The target was the polymerase nucleotidyl transferase domain-containing protein from Schaalia cardiffensis.

Target sequence: MSTSTHLTPPVVMGEIMSRADEVRAIVRAHHGTGKIAVFGSQVTGKATKESDIDLLVEFGEGTSLLDVVAAEAELSELFGRPVDIMSFRASGYAADHARRQAVLLV

Starting antibody Fv, VH and VL: VH: EVQLVESGGGLVQPGGSLRLSCAASGFTINDYLIHWVRQAPGKGLEWVARIFAGLSYTNYADSVKGRFTISADTSKNTAYLQMNSLRAEDTAVYYCAREDVSTEDVYFDYWGQGTLVTVSS VL: DIQMTQSPSSLSASVGDRVTITCRASQDIDDFLAWYQQKPGKAPKLLIYSASTLQSGVPSRFSGSGSGTDFTLTISSLQPEDFATYYCQQLLSRPYTFGQGTKVEIK

All structures and binding effects reported here were computed, not measured, and would need experimental confirmation; residues are numbered sequentially along each chain.

## Trial 1: VH p.Thr103Val

With p.Thr103Val in CDR-H3 of VH, the binder was predicted to rank far below the starting design, which was retained. Thr103 had formed a backbone-to-backbone hydrogen bond with the target's Leu65. The model of the valine variant gave no binding arrangement that could be trusted. The replacement exchanged a polar side chain for a nonpolar one of similar size, but the lost contact involved only backbone, so the contacts did not explain so large a drop.

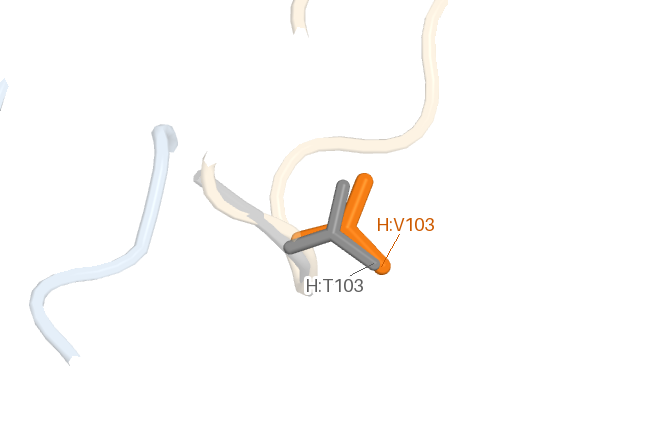
VH p.Thr103Val laid onto the earlier design's pose, with the old side chain in gray and the new one in orange; no target residue, which would be blue, is close enough to be drawn. Each close-up shows one of several predicted models, with close polar atoms joined by dashes; the text goes by what most predictions agree on, which may be fewer bonds.

## Trial 2: VH p.Val101Leu

The VH p.Val101Leu variant, also altered in CDR-H3, was predicted to bind the target about as well as the best design so far, and was not carried forward. Val101 had paired backbone to backbone with the target's Leu65 and Leu66 and packed against both. Leu101 kept all of this and also reached the target's Val69, while VH Glu99 lost its packing on Leu65. The result probably reflected one nonpolar side chain standing in for another on a nonpolar surface.

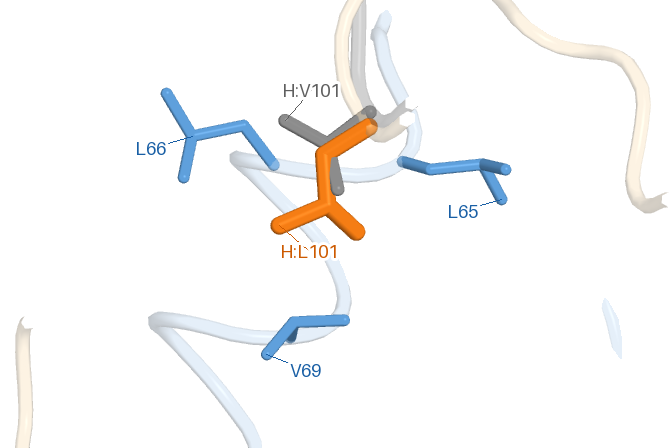
VH p.Val101Leu beside the target's Leu65, Leu66 and Val69.

## Trial 3: VH p.Glu104Tyr with VL p.Ser93Lys

Computationally, the binder carrying p.Glu104Tyr in CDR-H3 of VH and p.Ser93Lys in CDR-L3 of VL bound favorably compared with the best design so far, and both replacements were carried forward. Glu104 had made only marginal contact with the target. Tyr104 packed against Thr63, Ser87 and Arg89 and hydrogen-bonded to Ser87. VL Lys93 kept Ser93's packing on the target's Met86 and added a salt bridge with Asp54, as expected of opposite charges. The two effects were not separated.

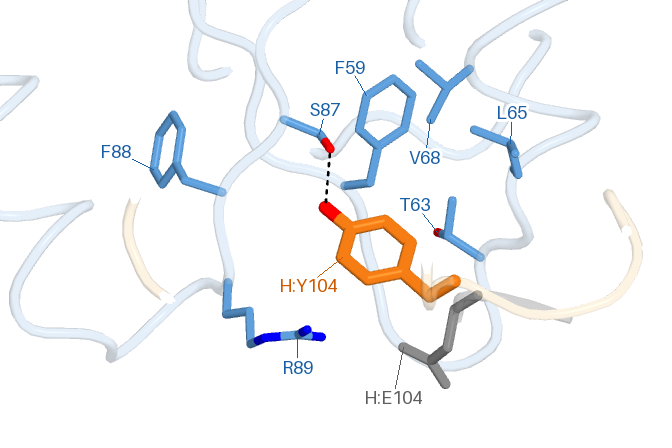
VH p.Glu104Tyr among target residues including Thr63, Ser87 and Arg89.

## Trial 4: VH p.Tyr57Gly with VL p.Arg94Gln

Judged against the best design so far, p.Tyr57Gly in CDR-H2 of VH together with p.Arg94Gln in CDR-L3 of VL was predicted to confer greatly diminished binding, and neither was kept. Tyr57 had packed on the target's Val69, Glu72 and Ala73 and hydrogen-bonded to Glu72; glycine has no side chain to do either. VL Arg94 had formed salt bridges with Glu72 and Asp84, which uncharged glutamine cannot. The model offered no dependable pose for the pair, and the trial could not apportion the loss.

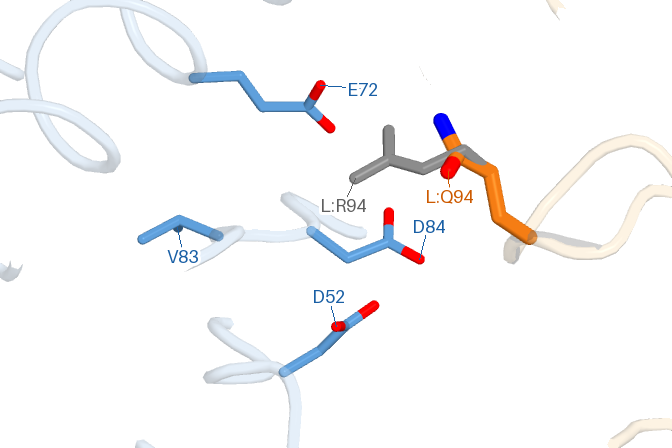
VL p.Arg94Gln laid onto the earlier design's pose, with the target's Asp52, Glu72, Val83 and Asp84.

## Trial 5: VH p.Asp105Trp

With p.Asp105Trp in CDR-H3 of VH, the binder was predicted to rank below the best design so far, which stayed in place. Asp105 had formed a salt bridge with the target's Arg89. Trp105 came only marginally near Arg89 and Leu65, although VL Phe32 now packed on Arg89. Losing the negative charge opposite a positive one was the likely reason: the added aromatic surface apparently did not make up for it.

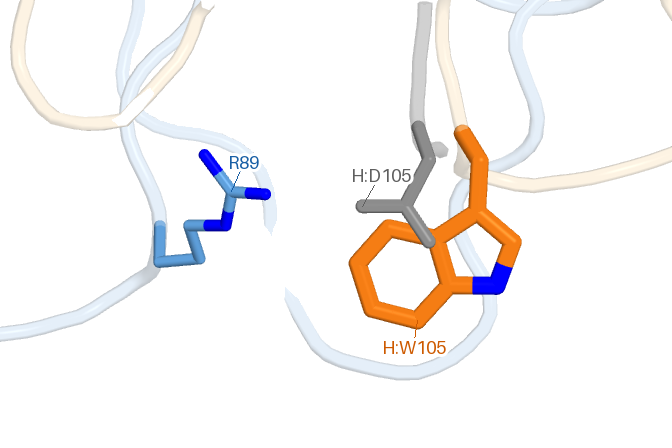
VH p.Asp105Trp beside the target's Arg89.

## Trial 6: VH p.Leu33Val

The VH p.Leu33Val variant, altered in CDR-H1, was predicted to bind the target far worse than the best design so far, and was dropped. Leu33 had packed against the target's Leu65. With valine, the modelled complex could not be placed with confidence. Both side chains are nonpolar, so the shorter reach of valine may have mattered, though a loss this large was more than that single contact could explain.

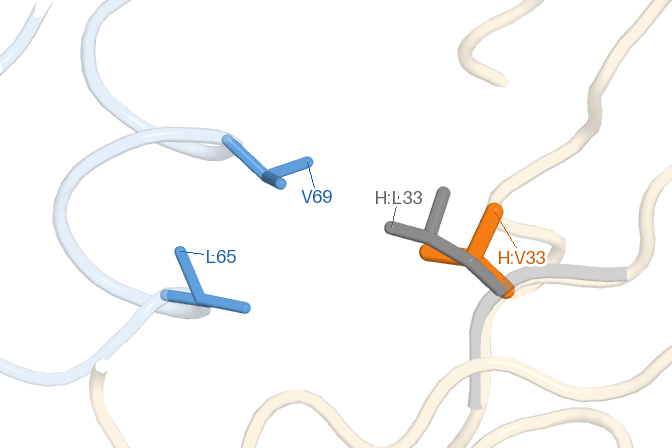
VH p.Leu33Val near the target's Leu65 and Val69.

## Trial 7: VH p.Phe52Leu with VH p.Glu99Thr

Computationally, the binder carrying p.Phe52Leu in CDR-H2 and p.Glu99Thr in CDR-H3, both in VH, bound favorably compared with the best design so far, and both replacements were carried forward. Phe52 had packed on the target's Leu66 and Val69; Leu52 kept only Val69. Glu99 had packed on Leu65, which Thr99 merely grazed. Elsewhere, VL Asp30 gained a hydrogen bond to the backbone of the target's Arg89, and VL Ser50 gained one to Arg89. Removing a charge from beside nonpolar Leu65 may have helped, but the pair was not tested apart.

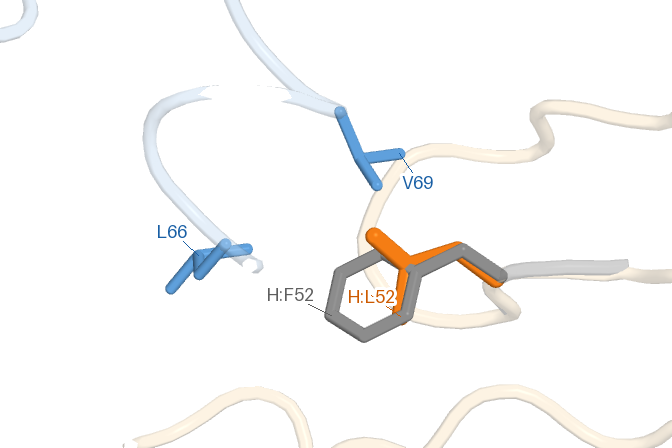
VH p.Phe52Leu beside the target's Leu66 and Val69.

## Trial 8: VL p.Arg94Gln

Judged against the best design so far, p.Arg94Gln in CDR-L3 of VL, now on its own, was predicted to confer diminished binding, and was not kept. Arg94 had bridged the target's Glu72 and Asp84. Gln94 retained only a slight contact with Glu72, and the VL Ser50 bond to Arg89 and the VL Lys93 salt bridge with Asp54 also disappeared. The likely reason was the loss of a positive charge facing two acidic residues.

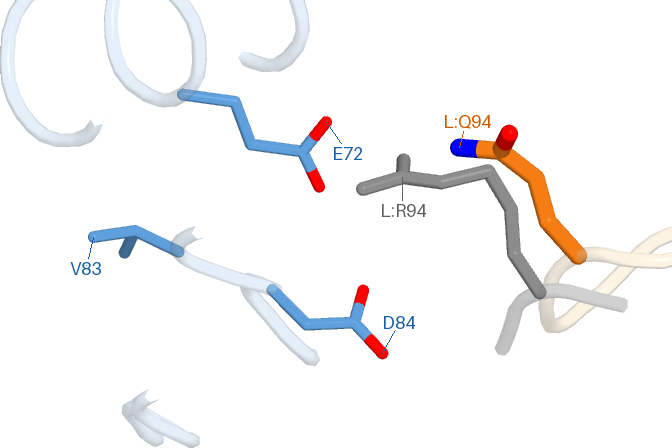
VL p.Arg94Gln beside the target's Glu72, Val83 and Asp84.

## Trial 9: VH p.Val101Ala with VH p.Asp105Asn

With p.Val101Ala and p.Asp105Asn, both in CDR-H3 of VH, the binder was predicted to rank far below the best design so far, which was retained. Val101 had packed on the target's Leu65 and Leu66 and paired with their backbone, while Asp105 had formed a salt bridge with Arg89. No reliable pose emerged for the variant. Alanine offers less nonpolar surface and asparagine lacks the charge, so either could have contributed; the trial did not show which.

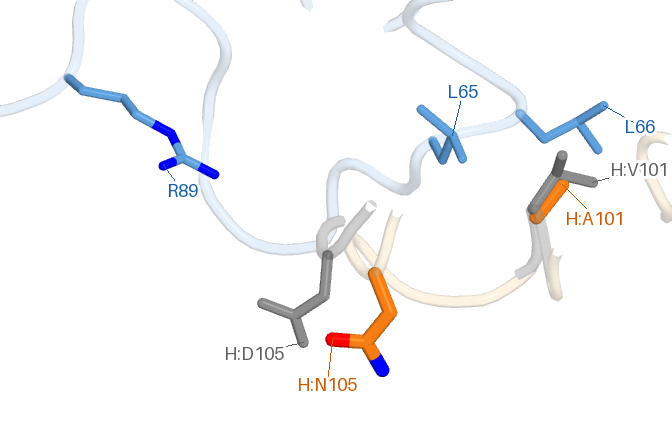
VH p.Val101Ala and p.Asp105Asn with the target's Leu65, Leu66 and Arg89.

## Trial 10: VH p.Val101Lys

The VH p.Val101Lys variant was predicted to bind the target far worse than the best design so far, and was not carried forward. This CDR-H3 position had held valine against the target's Leu65 and Leu66. With lysine, the model settled on no credible arrangement. A positive charge is poorly suited to a nonpolar surface, which probably explained the contrast with the tolerated leucine.

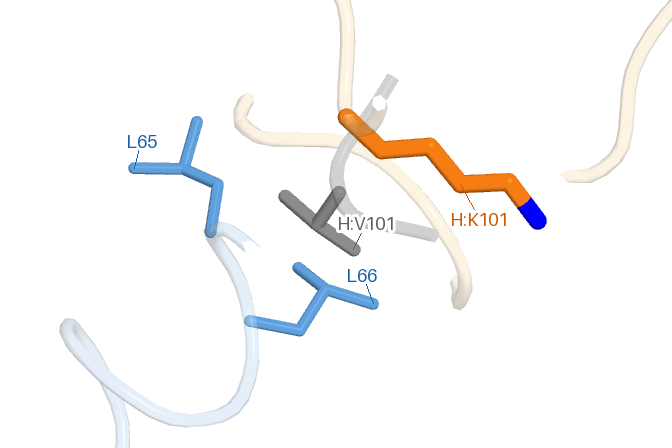
VH p.Val101Lys beside the target's Leu65 and Leu66.

## Trial 11: VH p.Tyr104Glu with VL p.Arg94Lys

Computationally, the binder carrying p.Tyr104Glu in CDR-H3 of VH and p.Arg94Lys in CDR-L3 of VL bound comparably to the best design so far, and neither replacement was adopted. Tyr104 had packed on the target's Thr63, Val68 and Ser87 and hydrogen-bonded to Ser87. Glu104 gave these up for a salt bridge with Arg89. VL Lys94 kept the salt bridges with Glu72 and Asp84, consistent with its retained positive charge. The VL Asp30 bond to the backbone of Arg89 was lost.

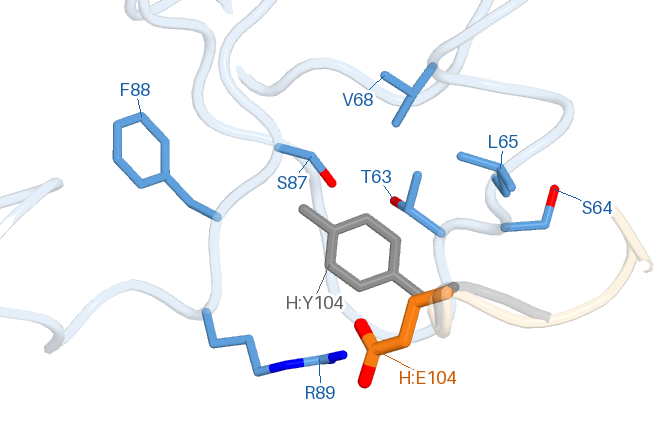
VH p.Tyr104Glu among target residues including Thr63, Val68, Ser87 and Arg89.

## Trial 12: VH p.Leu55Val with VL p.Asp31Trp

Judged against the best design so far, p.Leu55Val in CDR-H2 of VH together with p.Asp31Trp in CDR-L1 of VL was predicted to confer greatly diminished binding, and both were dropped. Leu55 had packed on the target's Ala70, and VL Asp31 had formed a salt bridge with Arg89. Neither new side chain held a steady contact. VH Asp105, VL Asp30 and VL Ser50 also lost their bonds to Arg89, while VH Leu33 and Leu52 gained packing on Val69 and Leu66. Losing the acidic partner of Arg89 may have contributed, but the effects remained joined.

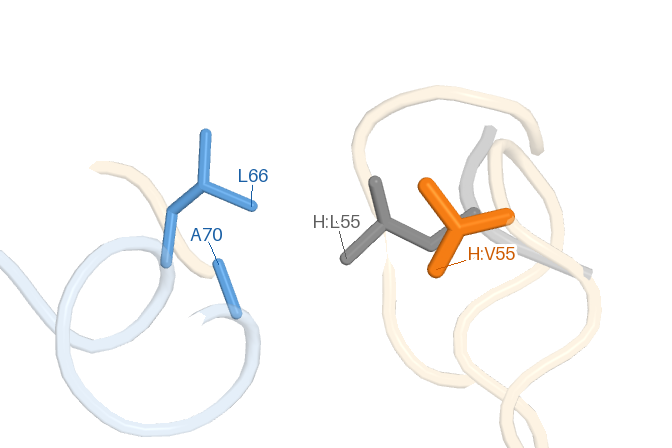
VH p.Leu55Val beside the target's Leu66 and Ala70.

## Trial 13: VL p.Asp30Met

With p.Asp30Met in CDR-L1 of VL, the binder was predicted to rank below the best design so far, which stayed in place. Asp30 had packed on the target's Phe88 and hydrogen-bonded to the backbone of Arg89. Met30 packed on Ala94 instead, and VL Leu92 lost Phe88. Several new VL contacts, including Asp28 on His97, did not offset this in the prediction. Methionine's nonpolar side chain could not replace the hydrogen bond, a likely part of the loss.

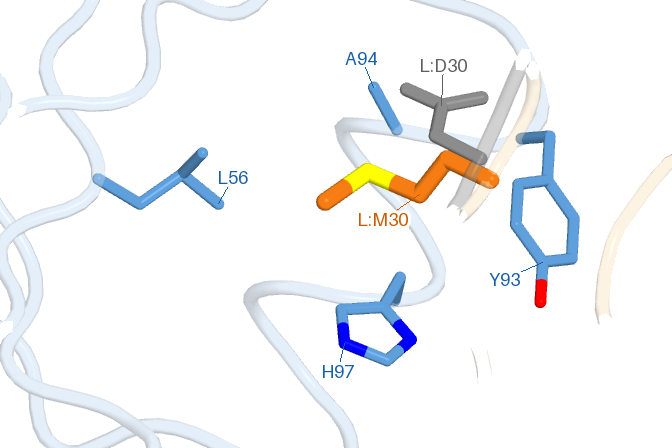
VL p.Asp30Met, with the old binder laid onto the new pose, near the target's Leu56, Tyr93, Ala94 and His97.

## Trial 14: VH p.Arg50Phe

The VH p.Arg50Phe variant, altered in CDR-H2, was predicted to bind the target worse than the best design so far, and was not kept. Arg50 had formed a salt bridge with the target's Glu72; Phe50 held no lasting contact. The VL Asp30 and Ser50 hydrogen bonds at Arg89 went too. An uncharged ring cannot pair with an acidic residue, which probably accounted for some of the drop.

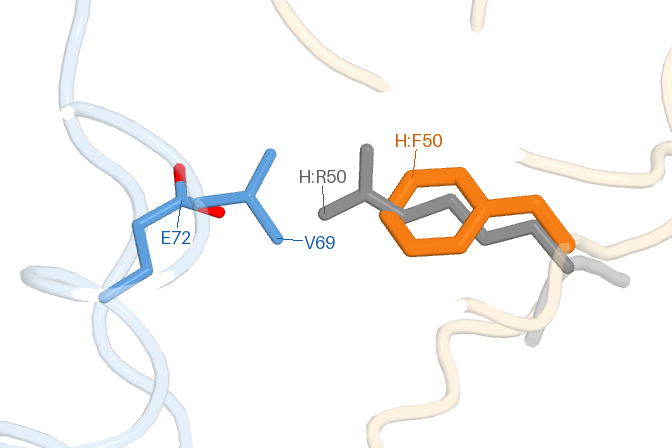
VH p.Arg50Phe beside the target's Val69 and Glu72.

## Trial 15: VH p.Val106Tyr

Computationally, the binder carrying p.Val106Tyr in CDR-H3 of VH bound favorably compared with the best design so far, and the replacement was carried forward. Val106 had packed on the target's Leu65, and Tyr106 did the same. The listed contacts therefore did not account for the gain, although the larger aromatic side chain may have covered more of Leu65.

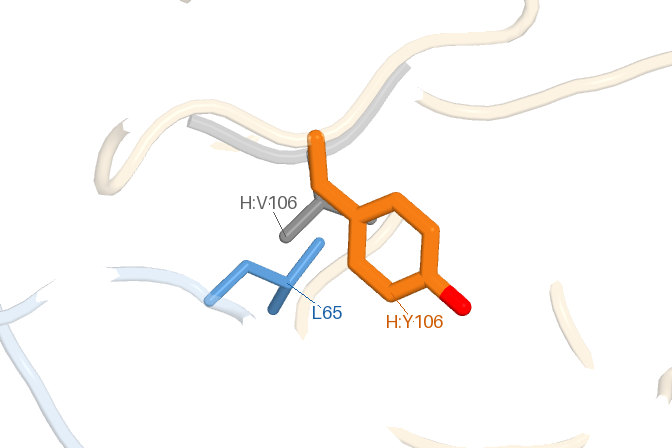
VH p.Val106Tyr beside the target's Leu65.

## Final design

The last variant was the best overall, predicted to bind far better than the starting design. It combined VH p.Phe52Leu, p.Glu99Thr, p.Glu104Tyr and p.Val106Tyr with VL p.Ser93Lys.

Final VH and VL: VH: EVQLVESGGGLVQPGGSLRLSCAASGFTINDYLIHWVRQAPGKGLEWVARILAGLSYTNYADSVKGRFTISADTSKNTAYLQMNSLRAEDTAVYYCARTDVSTYDYYFDYWGQGTLVTVSS VL: DIQMTQSPSSLSASVGDRVTITCRASQDIDDFLAWYQQKPGKAPKLLIYSASTLQSGVPSRFSGSGSGTDFTLTISSLQPEDFATYYCQQLLKRPYTFGQGTKVEIK

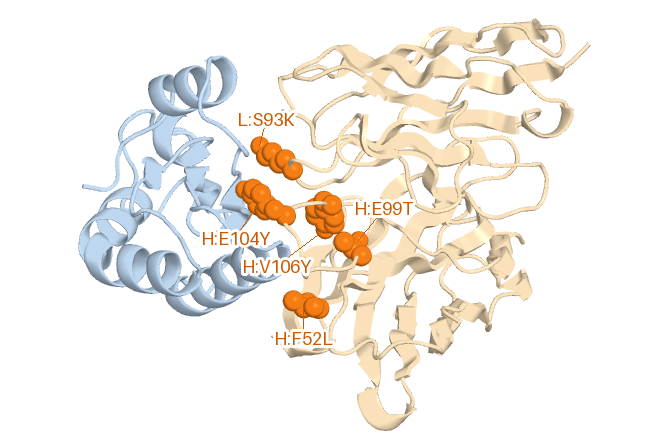
The whole final complex, with the target in pale blue, the binder in pale orange and the side chains that differ from the start as orange spheres.

## What this target wants from a binder

The predictions favored matching three features of the target. Its nonpolar patch, Leu65, Leu66 and Val69, called for nonpolar side chains at VH 101, where valine and leucine were equivalent and lysine was heavily penalized. Tyrosine suited VH 106. Leucine was best kept at VH 33, although its contact with Leu65 was absent from the final model. Leucine at VH 52 and threonine at VH 99 were supported only as a pair.

The acidic residues Glu72 and Asp84 called for positive charge: arginine at VH 50 and at VL 94, where lysine also appeared acceptable, though tested only alongside another replacement. Glutamine at VL 94 was unfavorable.

Arg89 called for aspartate at VH 105, and aspartate at VL 30 to bond its backbone. Aspartate at VL 31 probably belonged with them, but was only tested jointly with VH Leu55. VH Tyr57 likewise deserved keeping, with its own share of the loss unresolved. VH 104 was more permissive: tyrosine arrived with a gain shared with VL Lys93, yet glutamate later matched it when paired with VL Lys94. VH Thr103 was best left alone, for reasons the contacts did not reveal.

The replacements to avoid were those that put charge against the leucines or removed it opposite Glu72, Asp84 or Arg89.